# Tuning a two-helix minibinder against a bacterial dehydratase

The target was a 3-hydroxyacyl-[acyl-carrier-protein] dehydratase from an unclassified Candidatus Bipolaricaulota bacterium. Its binding site combined short helices, a strand and several loops.

Target sequence: MDIEEIKDAIALRYPYLLVDRVVESDGEKLVALKNVTINEPFFQGHFPEPGPSVMPGTMIVEGMAQVSGLLARKVLGEEGIGYLVGVDGAKFRQKVTPGDQLILKAEKNRVRSSLCKVDVKAFVDEELVAEAEITLAF

Starting 72-residue binder: GEEEDFEVYQRVVAIELRVYQRLARRFVREMERRSGEDPEEVYDELEEAFFEALLRLVAAHGRLYRALRAAR

Backbone model:
């Protein structure tokens, strides 16, 4: 699934769309990527010169939420606008910096009524850098 | 060292995440309050405001991170 197909699936656009490509989907799983570049708007404040450029943890979580929305819509068949209603168990294990390719692996945990819980793990170079449980309401 | 720097980063992220979730809840409440309007137009407006607030939050906490790092 390329960026044009992603834009058809979710309403988010430049500069807020944090998913470049879906590279795999299988059963109740979806794997996407974001190429983290020096030109991301969140590096202006994280951290101001002469500080280093480090991707904010909340931006990683936002990427997780967007991938969870893609999973819910394209794999699990949810329709309509999905809202982020929960982030649980968030852990940040390594910094993410410009030049990294962030691999976001989303897996369905639980669906009840209009709530979709998704486990997301983020990797750079096959190392786990972050994880969280995302809860969406449709 | 890098371990201490990362510990400060994680403390800042925990604070940022609480505010991030509050912003997300406000987004939902505003969508509900404005349910009589065109939902796509309201969503686009609220999304822009949400991300502007998020970028400001990140910048403010980036300055907090530097202050906490220098104090250690």
């Amino acid at each position: 699934m390329d960026i044009e197909e992603i834009k058809d699936a979710i309403a988010l656009r430049y500069p807020y769309l944090l998913v470049d490509r879906v590279v795999e989907s299988d059963g109740e799983k979806l794997v996407a990527l974001k190429n983290v570049t020096i030109n991301e708007p969140f590096f202006q404040g994280h951290f101001p010169e002469p500080g280093p450029s480090v991707m904010p943890g909340t931006m990683i979580v936002e990427g997780m939420a967007q991938v969870s929305g893609l999973l819910a819509r394209k794999v699990l068949g949810e329709e309509g606008i999905g809202y982020l209603v929960g982030v649980d168990g968030a852990k940040f294990r390594q910094k993410v910096t410009p030049g990294d390719q962030l691999i976001l692996k989303a897996e369905k945990n639980r669906v009840r009524s209009s709530l979709c819980k998704v486990d997301v793990k983020a990797f750079v170079d096959e190392e786990l850098v972050a994880e969280a449980e995302i809860t969406l309401a449709f | 060292g890098e371990e201490e720097d990362f510990e400060v980063y994680q403390r800042v992220v925990a604070i940022e995440l609480r505010v991030y979730q509050r912003l997300a809840r406000r987004f939902v409440r505003e969508m509900e309050r404005r349910s009589g309007e065109d939902p796509e137009e309201v969503y686009d407006e609220l999304e822009e405001a949400f991300f502007e607030a998020l970028l400001r939050l990140v910048a403010a906490h980036g300055r907090l991170y530097r202050a906490l790092r220098a104090a250690r």

Binder helix 1 ran past target Tyr83 to Lys95 and across Thr58, Val61 and Glu62. Helix 2 covered target Leu12, Tyr16, Phe42, His46 and Met59. All structures and binding effects here were computed, and none was measured. Each mutant was built on the current lead, initially the starting design.

## 1. D44E

After D44E, the modelled interface was plausibly as stable as before. Neither acid made steady contact with the target from this helix 2 position, and Asp44 stayed.

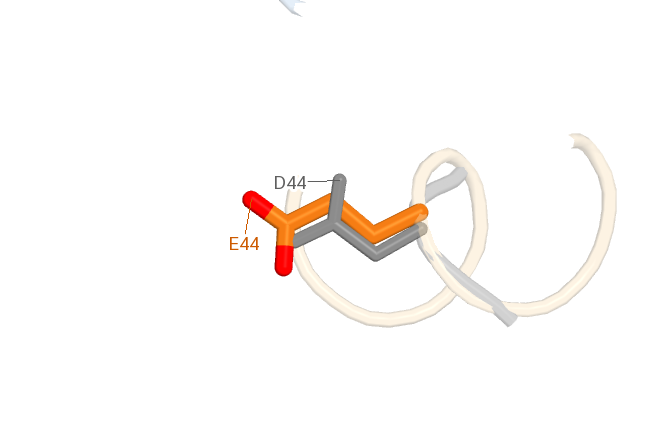
D44E, with the old side chain gray and the new one orange; target residues, blue in close-ups, are too distant to appear here. Here and below, any dashes link polar atoms that lie close in one sampled model; the text follows the consensus of the predictions, so the two can differ.

## 2. E16L/A24S/Y65F

Per the model, E16L/A24S/Y65F probably lowered affinity sharply, and it was dropped. Binder Glu16, Ala24 and Tyr65 had rested on target Thr58, Leu84 and Phe47, respectively. The mutant could not be placed reliably, so its contacts could not explain the loss.

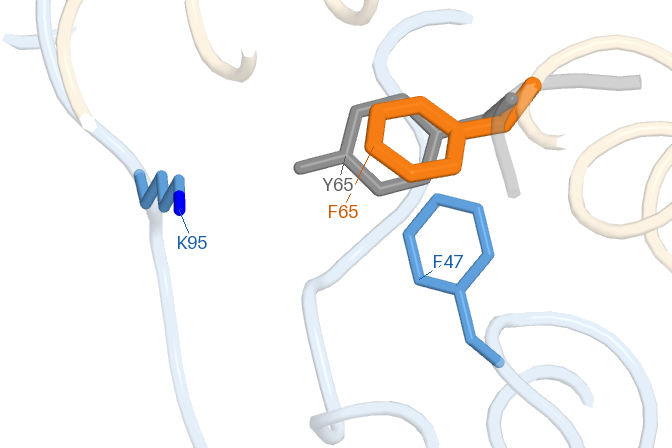
Y65F beside target Phe47 and Lys95.

## 3. A24I/E48P/V58F

With A24I/E48P/V58F introduced, binding was predicted to improve, and this became the current lead. On helix 1, Ile24 reached target Val85 as well as Leu84. On helix 2, Phe58 kept valine's contacts with target His46 and Pro56 and added Phe42, Gly45 and Met59, while Pro48 largely let go of target Tyr16.

Binder Glu16 also gained a hydrogen bond to target His46, although binder Tyr9 lost one to the target Gly57 backbone. Fuller hydrophobic packing was a likely benefit, but no mutation was tested alone.

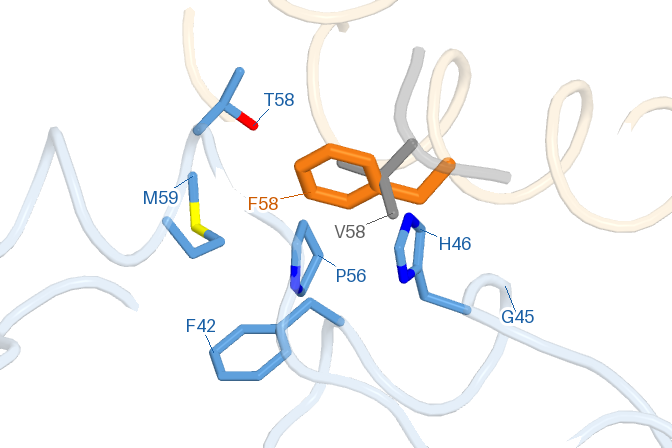
V58F among target Phe42, Gly45, His46, Pro56, Thr58 and Met59.

## 4. F27T

The F27T mutant brought no predicted gain or loss and was set aside. Binder Phe27 had leaned on target Tyr83, whereas threonine found no steady partner. Binder Val28 also lost Tyr83, suggesting that both contacts were dispensable.

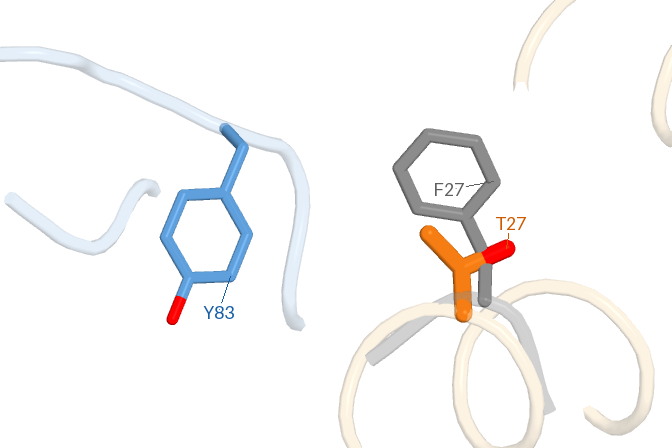
F27T near target Tyr83.

## 5. F6I/I24L/F58W

F6I/I24L/F58W was expected to bind far more weakly than the current lead and was rejected. Binder Phe6 had covered target Arg93 to Lys95, Ile24 the strand, and Phe58 the patch around target Phe42. No trustworthy complex emerged. Tryptophan may have been too bulky, but either helix 1 mutation could also have been responsible.

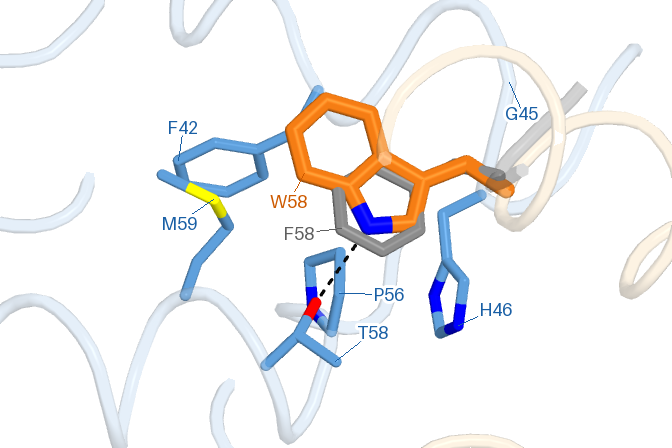
F58W with target Phe42, His46, Pro56 and Met59.

## 6. F27T/D44E/E47Q

For predicted binding, F27T/D44E/E47Q was beneficial, and all three mutations entered the current lead. Binder Glu44 settled against target Ala11, which aspartate had only grazed. Gln47 kept glutamate's contact with target Leu12, and Thr27 again gave up target Tyr83.

Removing a charge beside leucine may have helped, since the other two mutations had been neutral singly. However, D44E had been tested on an earlier lead, and E47Q was never isolated.

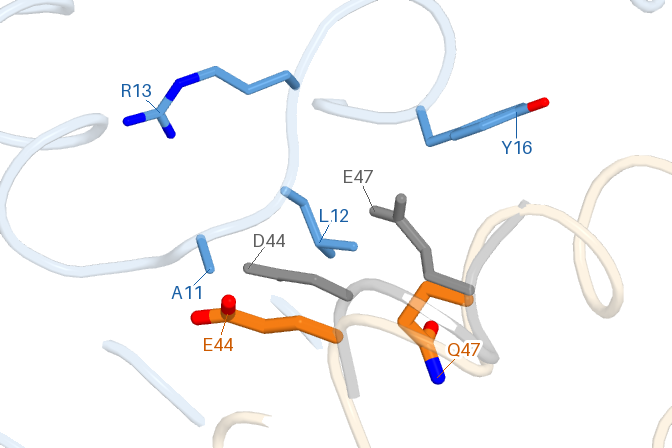
E47Q and D44E near target Ala11, Leu12, Arg13 and Tyr16.

## 7. A70R

The computed interface looked about equally stable after A70R. Near the end of helix 2, neither side chain engaged the target, and alanine stayed.

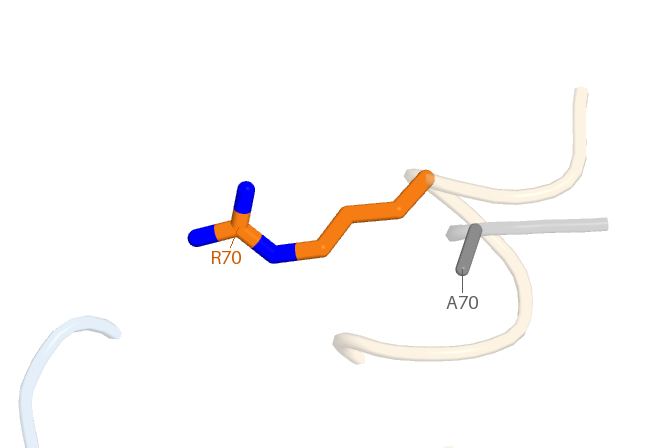
A70R, with no target residue near enough to draw.

## 8. Y20K

According to the model, Y20K probably reduced affinity, so Tyr20 remained. This helix 1 tyrosine had lain against target Thr58, Val61 and Leu84 while hydrogen bonding to Glu62. Lysine kept Thr58 and formed a salt bridge with Glu62, but lost Val61 and Leu84. The charge pair apparently could not replace the ring's packing.

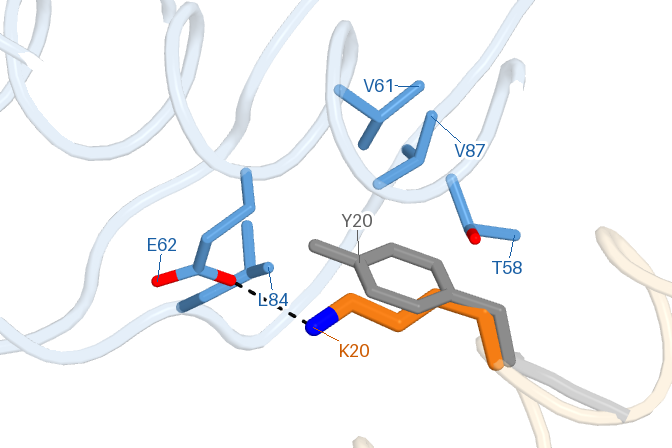
Y20K among target Thr58, Val61, Glu62, Leu84 and Val87.

## 9. E44D/F58Y/R66Q

With E44D/F58Y/R66Q in place, predicted binding stayed about the same, and the current lead stood. Binder Tyr58 kept phenylalanine's contacts and added a hydrogen bond to target Thr58. Asp44 still met target Ala11, while Gln66 had less contact with target Pro50 than arginine did. The extra hydroxyl seemed tolerated, with no evident advantage in this combination.

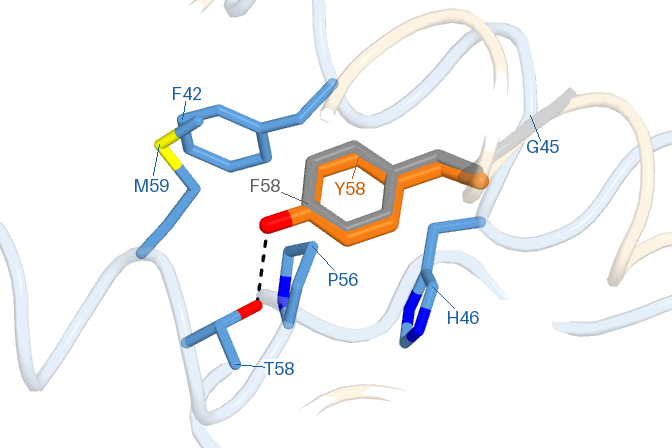
F58Y with target Phe42, His46, Pro56, Thr58 and Met59.

## 10. E40N

The E40N mutant was a wash in the predictions and was not kept. Binder Glu40 had packed against target Ile81, whereas asparagine hydrogen bonded to that residue's backbone, apparently an even trade.

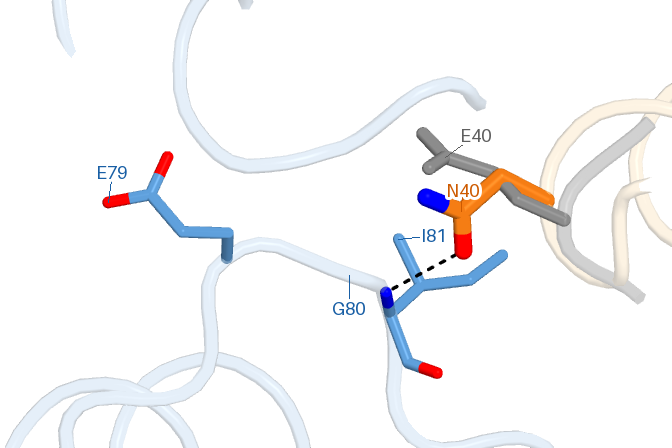
E40N beside target Glu79, Gly80 and Ile81.

## 11. H61T

H61T was expected to bind more strongly than the current lead and replaced it. On helix 2, histidine had brushed target Gly45 and Phe47, and threonine only skimmed His46 and Phe47. Elsewhere, binder Leu17 gained target Ala90 and binder Leu54 gained target Met59, while binder Phe58 lost target Gly45.

The smaller side chain may have let the helices seat better, but its own contacts did not explain the gain.

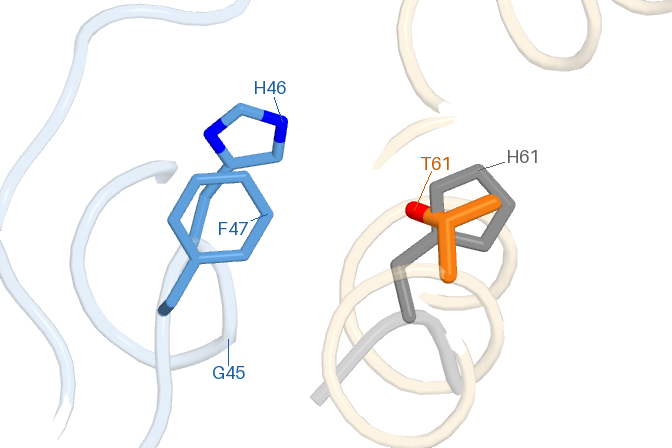
H61T next to target Gly45, His46 and Phe47.

## 12. L17M/F50L/R63Y

For modelled binding, L17M/F50L/R63Y was inconsequential and was not adopted. Binder Met17 traded leucine's contact with target Ala90 for Thr58, Val61 and Phe92, while binder Tyr20 lost target Leu84. Binder positions 50 and 63 were marginal to the interface before and after.

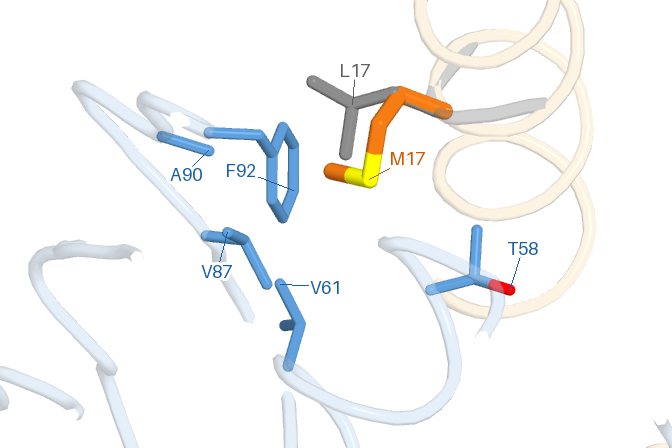
L17M among target Thr58, Val61, Val87, Ala90 and Phe92.

## 13. A59N

After A59N, the predicted interface was plausibly no more or less stable, so Ala59 stayed. Alanine had grazed target Gly45 from helix 2, and asparagine added only a glancing contact with target Gln44.

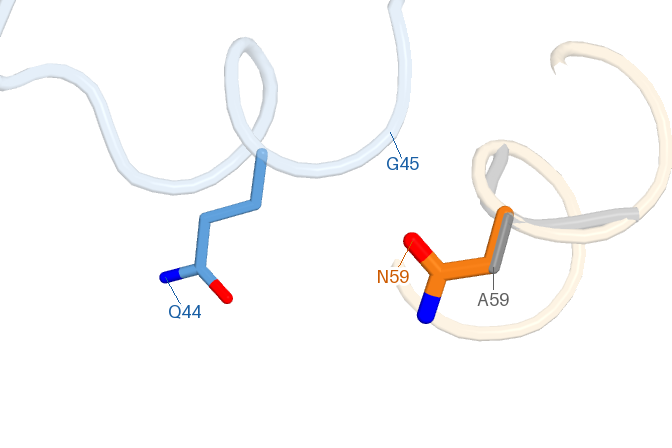
A59N near target Gln44 and Gly45.

## 14. D5S

Per the model, D5S probably left affinity unchanged, and it was not carried forward. Binder Ser5 hydrogen bonded to target Lys95, which aspartate had scarcely reached. Competition from water may have made that bond worth little.

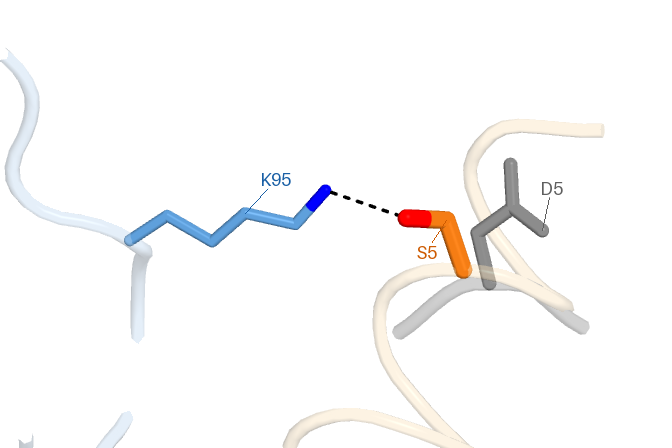
D5S beside target Lys95.

## 15. Y20W

Introducing Y20W was predicted to weaken binding, and it was rejected. Tryptophan retained tyrosine's packing, added target Val87 and hydrogen bonded to target Tyr16. It still touched target Glu62 but lost the hydrogen bond there.

Together with Y20K, this suggested that the site preferred a ring and a polar partner for Glu62 in the same side chain. Shifted contacts along helix 1 could also have contributed.

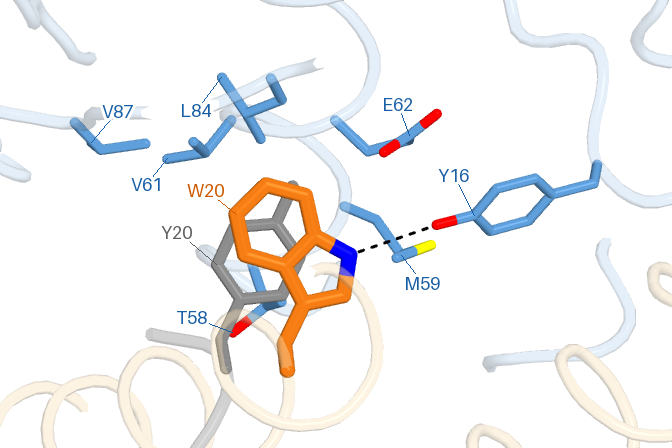
Y20W among target Tyr16, Thr58, Val61, Glu62, Leu84 and Val87.

## 16. E40I/T61V/G62M

The E40I/T61V/G62M mutant was one to drop, with worse predicted binding. Binder Ile40 still met target Ile81, binder Val61 only brushed target Phe47, and Met62 pressed on target Pro48, which glycine had hardly touched. Binder Tyr9 and Val12 both lost target Phe47. Added bulk may have disturbed the fit at that loop, though the mutations were not separated.

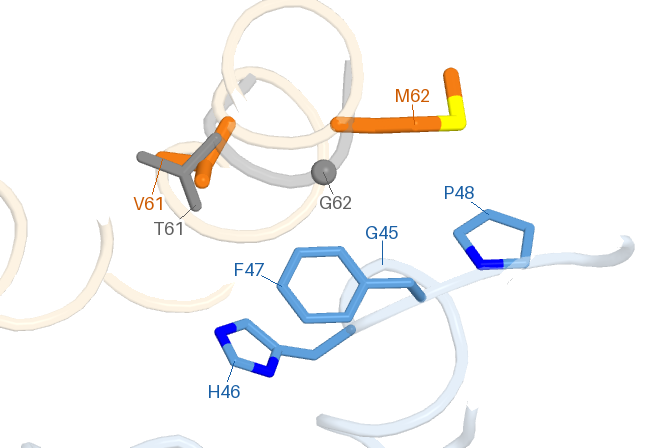
G62M and T61V near target Gly45, His46, Phe47 and Pro48.

## 17. M31F/F51L/R69Y

M31F/F51L/R69Y was expected to show weaker binding than the current lead and was discarded. Binder Phe31 kept methionine's contact with target Tyr83, and binder position 69 stayed clear of the target. Leu51 kept phenylalanine's partners, target Tyr16 and Glu62, and added Leu12, while binder Leu54 lost target Met59. These mixed changes offered no clear explanation.

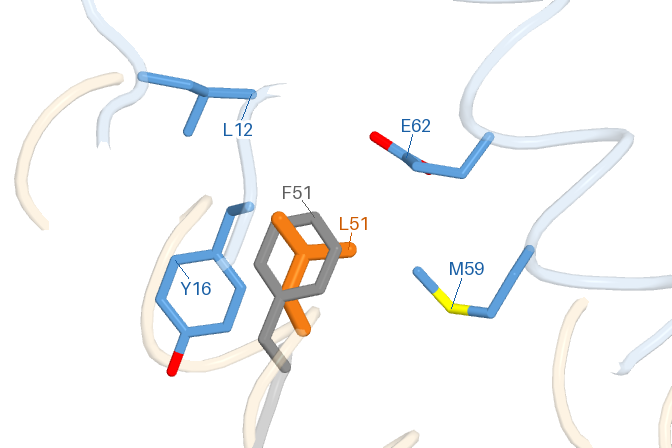
F51L among target Leu12, Tyr16, Met59 and Glu62.

## The resulting design and what the target favored

The best design was mutant 11, carrying A24I/F27T/D44E/E47Q/E48P/V58F/H61T. It had a confidently modelled interface and was predicted to bind far better than the start.

Final sequence: GEEEDFEVYQRVVAIELRVYQRLIRRTVREMERRSGEDPEEVYEELQPAFFEALLRLFAATGRLYRALRAAR

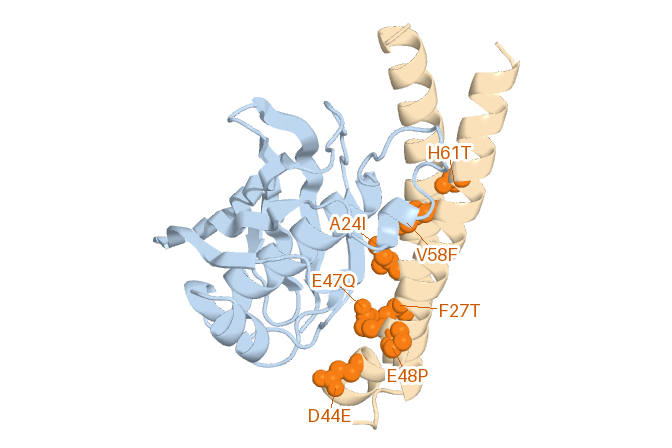
The final complex, with the target pale blue, the binder pale orange and side chains that differ from the start as orange spheres.

On binder helix 1, the predictions favored Tyr20, which combined ring packing with a hydrogen bond to target Glu62. The best design also placed hydrophobic Ile24 on target Leu84 and Val85, and Phe6 along target Arg93 to Lys95. Binder Tyr9, Gln10 and Gln21 hydrogen bonded to the target backbone but were never varied.

On helix 2, the predictions favored threonine over histidine at position 61. The favored combinations put aromatic Phe58 against target Phe42, His46, Pro56 and Met59, set neutral Gln47 on target Leu12, and kept Phe51 against target Tyr16 and Glu62.

The predictions argued against lysine or tryptophan at binder position 20. They most strongly disfavored E16L/A24S/Y65F and F6I/I24L/F58W, and also disfavored the combinations containing G62M or F51L, without identifying a single culprit. New hydrogen bonds from binder positions 5 and 40 brought no predicted gain.